User: The target is an EVE domain-containing protein from the Terrabacteria group, possibly just one domain. How does the starting minibinder sit on it?

Target: MAQYIFNLVPADAANGQAVREVAARCLRPGMWGIDADEAYADELAPGDQVLIYLGAPERVFIGRAELASAVHDWTPSEAQGYPGDPTRGVSLAQIEEWDPPVPMQSVLSRIPSERARADFQTGVVLITPNEYETALAVATER

Starting design: SILEELKKIAKIAAILFDEVEDLYYENGMDGDKDAAEEYKKIKRLIRRTIKLLKKGDPKDYAKIAKLLIELFKAIGKLLEMVIEAIANR

The two are predicted to dock like this:
């Protein structure tokens, strides 16, 4: 069981509002598109725990989920209307959305490692169990 | 090692981009079509570089170095676009 950040990489950043709407459209069907170029695409497995992250400019965690599948090809029906027209991805389960979102800096300030904001630039980032649990702790303290 | 030096260079690029990314959004450059295309190019270059670095295959070291050169050039180009937009306000 591994922990990751799933970073929303907008296929089109035409307007800033679209990022949050795009994330909601991804989470609603319990699906998340995974680019073939993502370093960890072949390692994602059912039961893995993920934080859902909106990158710059917002830099916030909006929730968590668990993987219900490995990366697999999507049928045209599954992919219909999914932002960015991905052909592959994972199924999500146990989705929790956080309101308000957790600022990434609030999590970084509690992690003893030299983890930096710059480390979260790709669509899938491997994180430690402590980093994952720290984000959950910040989310539950409010 | 060569791999560790390449990882250090990639971290420097990521830090530089992180700062340029703030300027990009702070100045509304996500609404500029040319700047947005350069931004997307940078994100693709970072993704590809990180994938090869994770694999760590020595056969890829020259390719990683070439990707890093392209990455720095793209970050510089985006910075130039943002600065020109600021200067022309």

Reply: It uses two helices. The first sets acidic side chains against target R59 and R117. The second reaches target Q121 and lays basic side chains along the acidic stretch from target D35 to E43. All structures here are computed, and every verdict on binding comes from a prediction, not a measurement.

User: What about I15M+D18A+I50T+K51Y? I15 grazes target A118, D18 pairs with target R59 and R117, I50 touches target T122, and K51 meets target A36, D37 and A39.

Reply: The combination is predicted to be tolerated, and the start remains the running best. D18's salt bridges vanish, while M15 settles against target A118 and Y51 against target D37. Gains may offset losses.

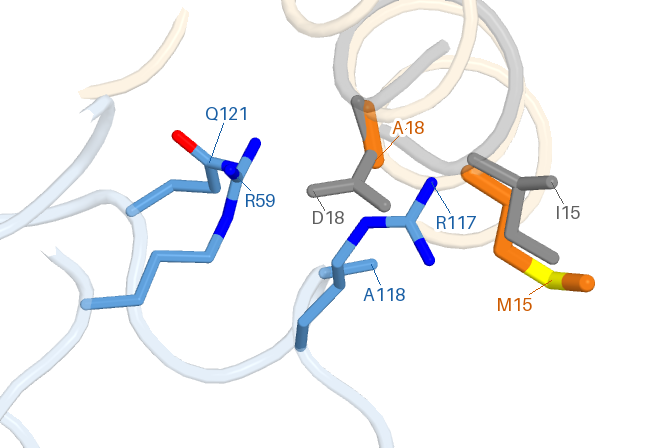
D18A and I15M near target R59, R117, A118 and Q121, with old side chains gray, new ones orange and target residues blue. Only one of the repeated predictions is pictured each time, with dashes for its possible hydrogen bonds; only those that persist from model to model count as bonds in the text.

User: And D22L? D22 forms salt bridges with target R59 and R117.

Reply: Computed binding goes down sharply. L22 rests against target R59 but cannot balance either arginine's charge, which probably explains the loss.

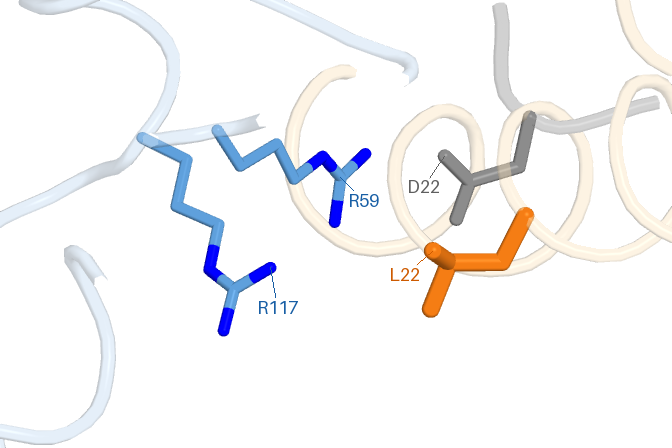
D22L beside target R59 and R117.

User: K51V? The lysine hydrogen-bonds to target A36's backbone and touches target D37 and A39.

Reply: The modelled interaction is about unchanged, so the start stays. V51 keeps only the target A39 contact, suggesting that the lysine's charge and hydrogen bond are dispensable.

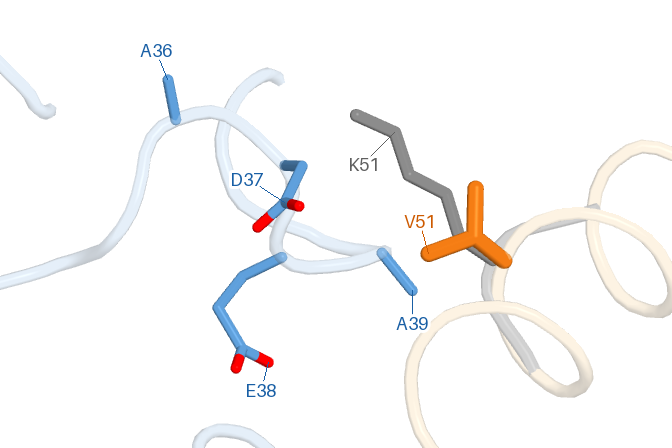
K51V beside target A36 to A39.

User: D18S+R47Y+R48Y+K51H? Besides D18 and K51, this replaces R47, which pairs with target D35, and R48, which brushes target D37.

Reply: The modelled interaction gets weaker. S18, Y47 and H51 hydrogen-bond to target R117, E38 and D37 respectively, while Y48 finds no lasting partner. These bonds may not repay the salt bridges lost on both helices.

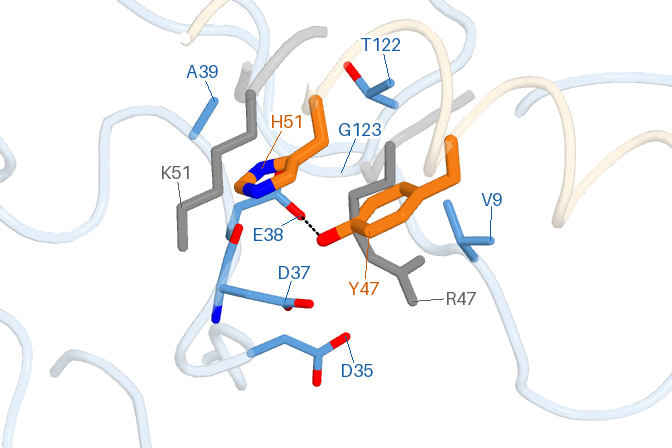
R47Y and K51H near target D35, D37, E38 and T122.

User: E21S+K43R+I46Y+K51P? E21 pairs with target R59, K43 hydrogen-bonds to target Q121, I46 touches that glutamine, and K51 lies by target A39.

Reply: This is predicted to be very damaging. R43 keeps a bond to target Q121's backbone and gains a salt bridge with target D12, but S21 hardly reaches target R59. That lost pairing could be responsible, as could a proline straining the second helix.

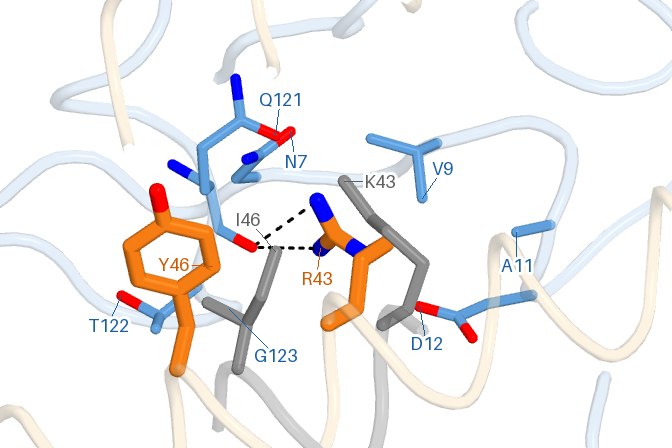
K43R and I46Y near target V9, D12 and Q121.

User: K43L alone? The lysine bonds to both the backbone and side chain of target Q121.

Reply: Computed binding falls steeply. L43 touches target A11 and Q121, but its hydrocarbon side chain cannot donate hydrogen bonds, the likely cost.

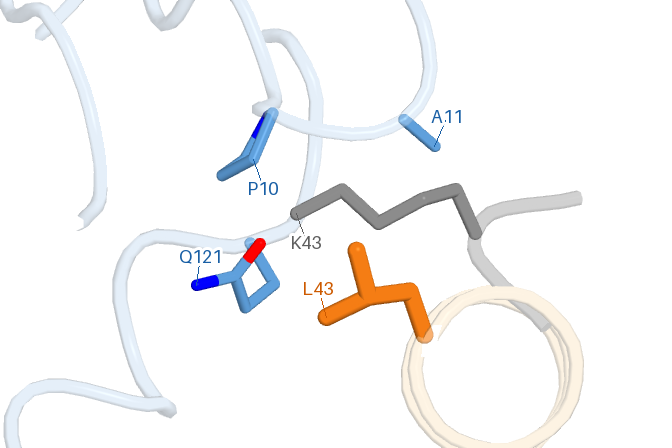
K43L near target P10, A11 and Q121.

User: A14G+K40A+K51E+K54D? A14 skims target A118, K40 and K51 bond to the target's backbone, and K54 pairs with target E43.

Reply: The set is predicted to be severely damaging, and no reliable arrangement emerges. The new acids would face an already acidic patch, so repulsion is plausible, and glycine may loosen the first helix.

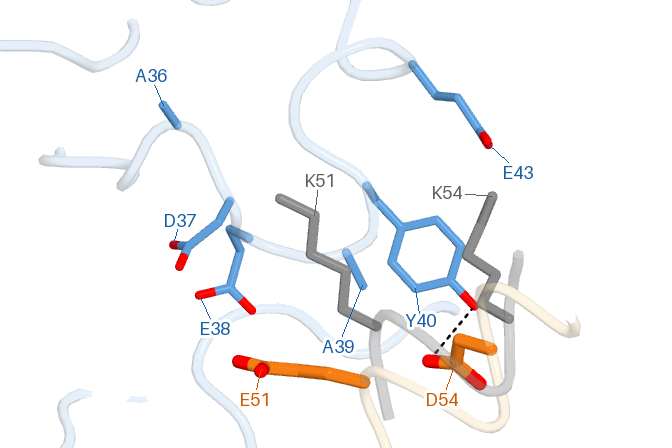
K54D and K51E near target D37, E38, Y40 and E43.

User: F17A+D18E+R47F+K51V? F17 lies against target Q121, D18 and R47 make salt bridges, and K51 touches target A39.

Reply: The modelled interaction gets far weaker, with the binder's placement uncertain. K51V is tolerated alone, so suspicion falls on the others, which remove an aromatic contact, lengthen an acid and erase a positive charge.

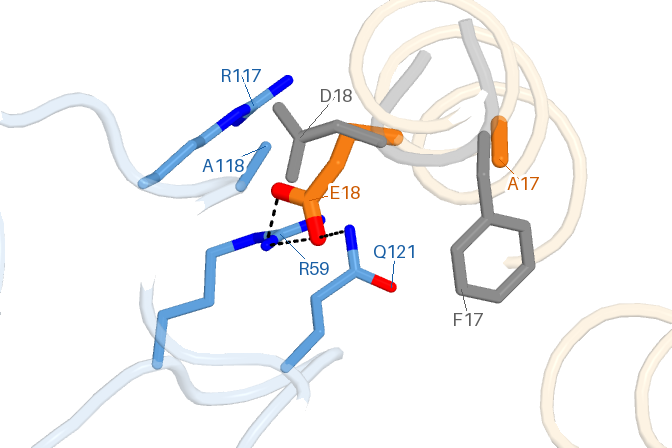
D18E and F17A near target R59, R117 and Q121.

User: Does K43N work? It puts a polar amide where the lysine bonds to target Q121.

Reply: Computed binding drops heavily. N43 touches target V9 and A11 but makes neither bond to target Q121. Polarity alone seems insufficient; lysine's reach and charge probably matter.

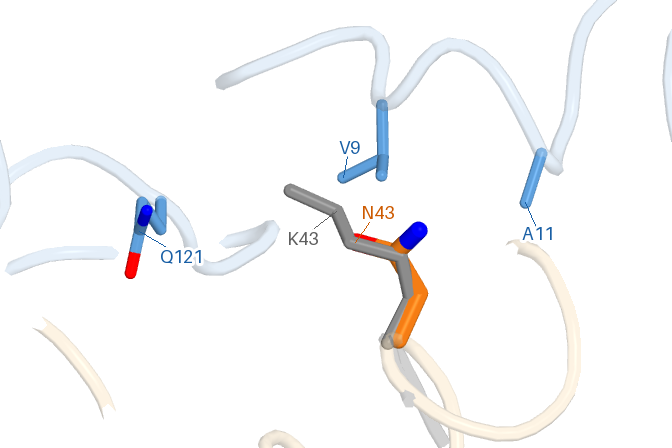
K43N near target V9, A11 and Q121.

User: Y25L? The tyrosine leans on target A56 and P57.

Reply: It is predicted to be highly damaging, leaving no dependable model of the complex. Aromatic rings stack well against proline, and leucine probably cannot supply that broad, flat surface.

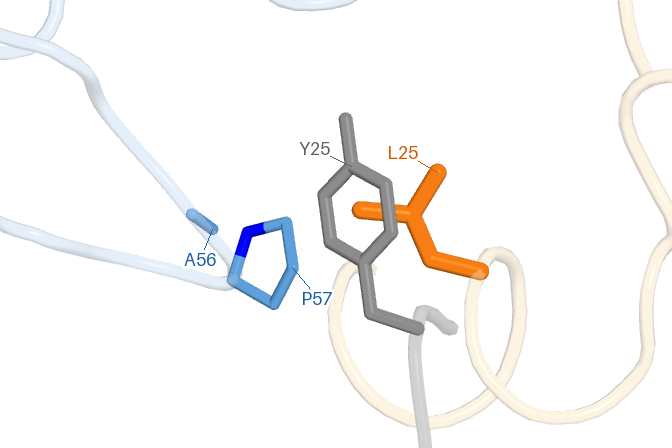
Y25L beside target A56 and P57.

User: E21K+D22F+K40E+K43Y? Both acids pair with target R59, while the lysines bond to target A11 and Q121.

Reply: Computed binding goes far down, and the binder finds no convincing placement. K21 would bring positive charge toward target R59, and positions 22 and 43 have already proved sensitive individually, so several causes are plausible.

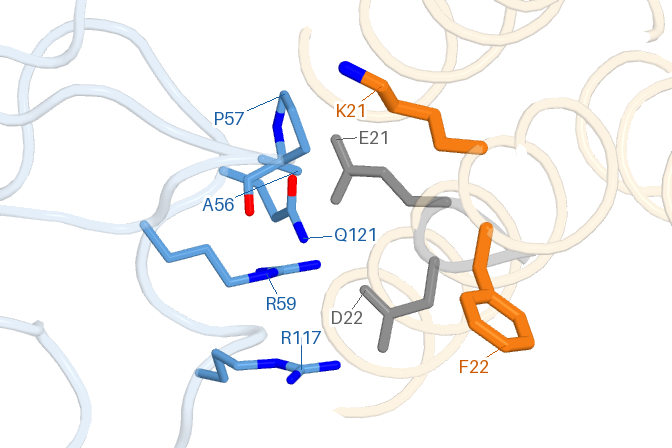
E21K and D22F, laid onto the earlier design's pose, near target R59, R117 and Q121.

User: D22E+D30A+K51E+K54L? D22 bridges the target arginines, loop residue D30 grazes target A13, and the lysines line the target's acidic stretch.

Reply: The modelled interaction weakens greatly, with no trustworthy geometry to inspect. E22 keeps its charge but may fit poorly, while the lysine replacements make the binder more negative opposite the target's acids.

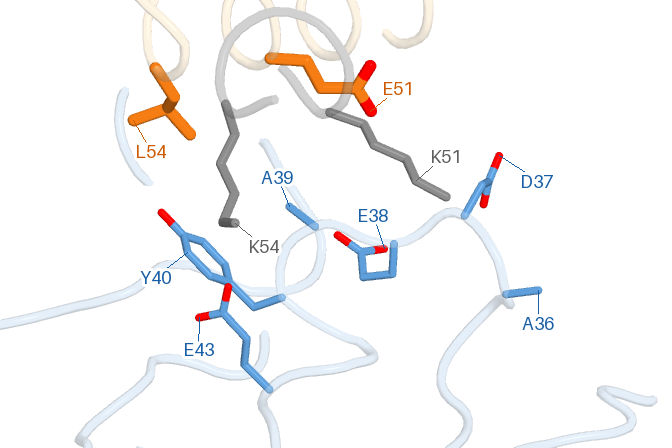
K51E and K54L near target D37, E38, Y40 and E43.

User: F17K+E21R+D22Y+R47A? F17 touches target Q121, E21 and D22 pair with target R59, and R47 with target D35.

Reply: These are predicted to be very damaging, and the binder's position is unresolved. Charge matching probably suffers on both helices, with new positive residues approaching the target arginines and target D35 losing its partner.

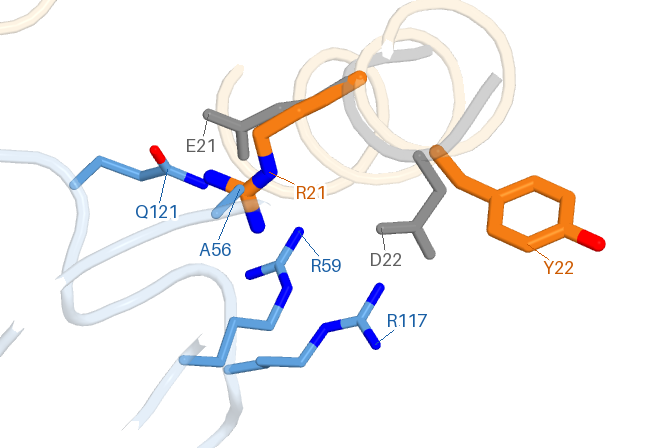
E21R and D22Y, laid onto the earlier design's pose, near target R59, R117 and Q121.

User: K54H? The lysine lies against target A39 and Y40 and forms a salt bridge with target E43.

Reply: The modelled interaction gets stronger, making this the running best. H54 retains the target A39 and Y40 contacts and hydrogen-bonds to target E43. A compact ring may fit here better than a flexible lysine while still offering a polar partner.

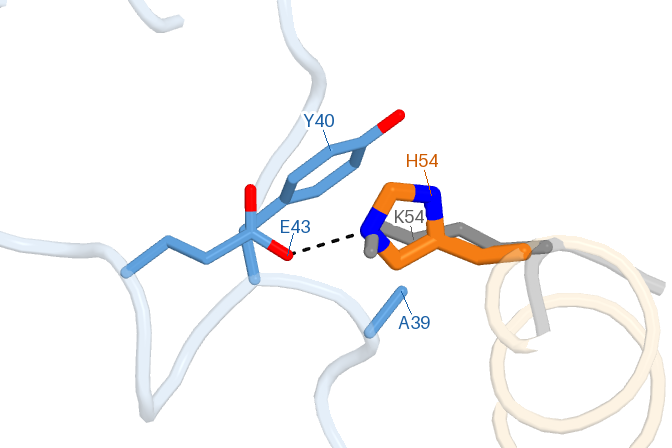
K54H beside target A39, Y40 and E43.

User: On that design, A14I+D30Q+I50V+K51Y? A14 skims target A118, D30 has no stable contact, I50 touches target T122, and K51 meets target A36, D37 and A39.

Reply: The combination is predicted to be advantageous and becomes the running best. I14 nestles against target A118 and Q121, V50 keeps target T122, Y51 covers target D37 and E38, and Q30 stays free. Fuller packing may help, though no single edit can be credited.

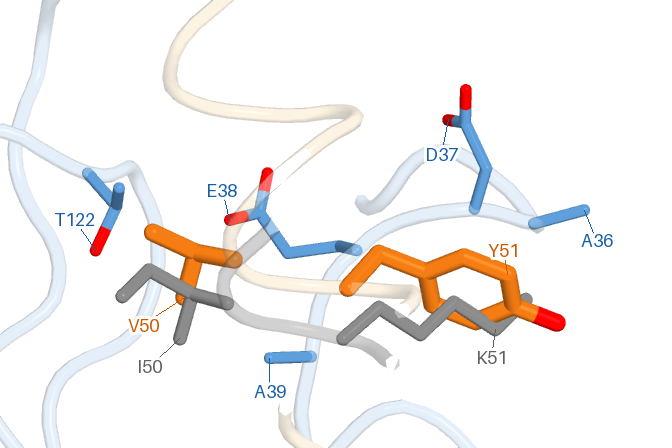
K51Y and I50V near target D37, E38, A39 and T122.

User: From there, E19Y+E21Q+K43L+H54N? E19 brushes target R117, E21 pairs with target R59, K43 bonds to target Q121, and H54 to target E43.

Reply: Computed binding goes down a long way. Y19 has no steady partner, Q21 trades its salt bridge for a hydrogen bond, L43 loses its bonds, and N54 keeps only target Y40. K43L, damaging alone earlier, probably contributes.

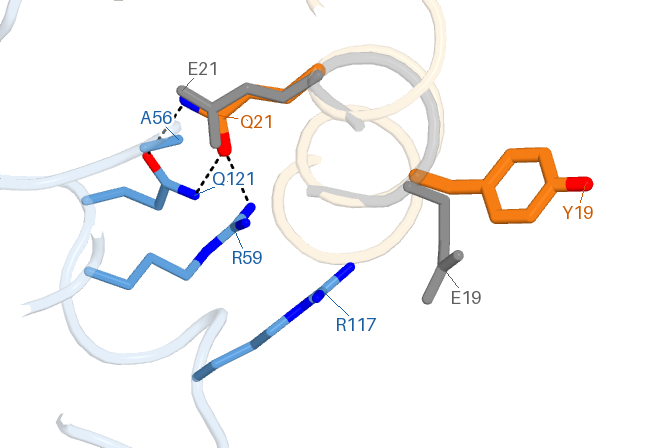
E21Q and E19Y near target R59, R117 and Q121.

User: D18E+K40R+R48Y+Y51S? D18 bridges the target arginines, K40 now lacks a steady contact, R48 grazes target D37, and Y51 covers target D37 and E38.

Reply: The modelled interaction gets weaker. E18 keeps both salt bridges and S51 bonds to target D37's backbone, but the tyrosine's packing is gone, as is K43's bond to target Q121's backbone. Either loss could matter; positions 40 and 48 remain peripheral.

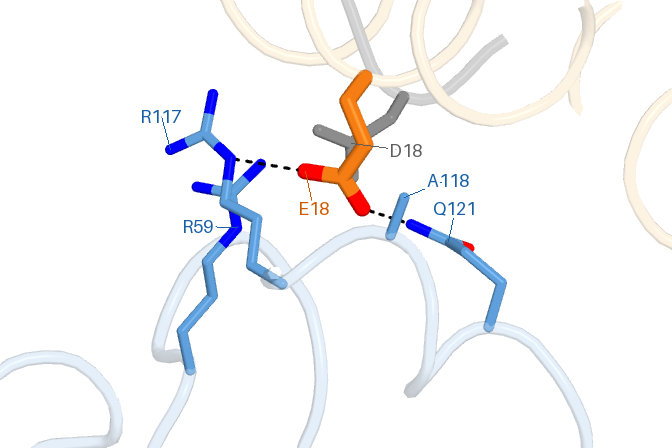
D18E near target R59, R117, A118 and Q121.

User: E19N? The glutamate only brushes target R117.

Reply: Computed binding holds about level, and the running best stands. N19 makes no lasting contact, which suggests this position contributes little.

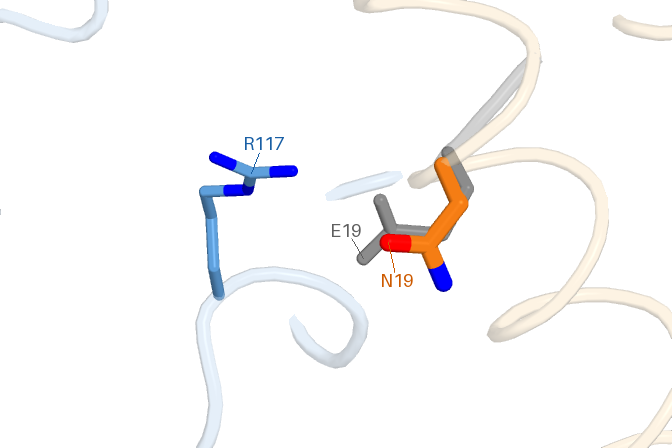
E19N near target R117.

User: Which design is best overall?

Reply: The one carrying A14I+D30Q+I50V+K51Y+K54H. Its interface is confidently modelled, and its predicted binding is far stronger than the start's.

Final design: SILEELKKIAKIAIILFDEVEDLYYENGMQGDKDAAEEYKKIKRLIRRTVYLLHKGDPKDYAKIAKLLIELFKAIGKLLEMVIEAIANR

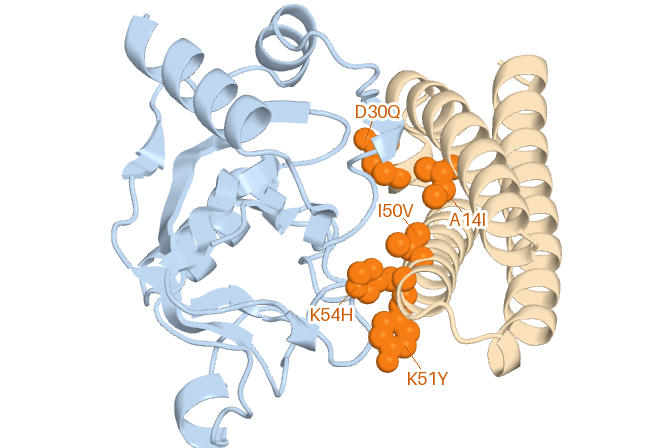
The final complex, with the target pale blue, the binder pale orange and side chains that differ from the start as orange spheres.

User: What does this target want from a binder?

Reply: On the first helix, the predictions favor acids facing target R59 and R117, with the clearest evidence for D22; D18 can be lost in at least one combination, and E21 is only tested alongside other edits. They also favor aromatic Y25 against target A56 and P57.

On the second helix, they favor K43 bonding to target Q121, R47 facing target D35 and D37, and histidine at 54 beside target Y40 and E43. I14, V50 and Y51 are favored as a group with Q30, while positions 19 and 51 allow some variety.

They argue against leucine at 22 or 25, and leucine or asparagine at 43. Less directly, they discourage positive charges facing the target's arginines, acids facing its acidic stretch, and glycine or proline within the contacting helices.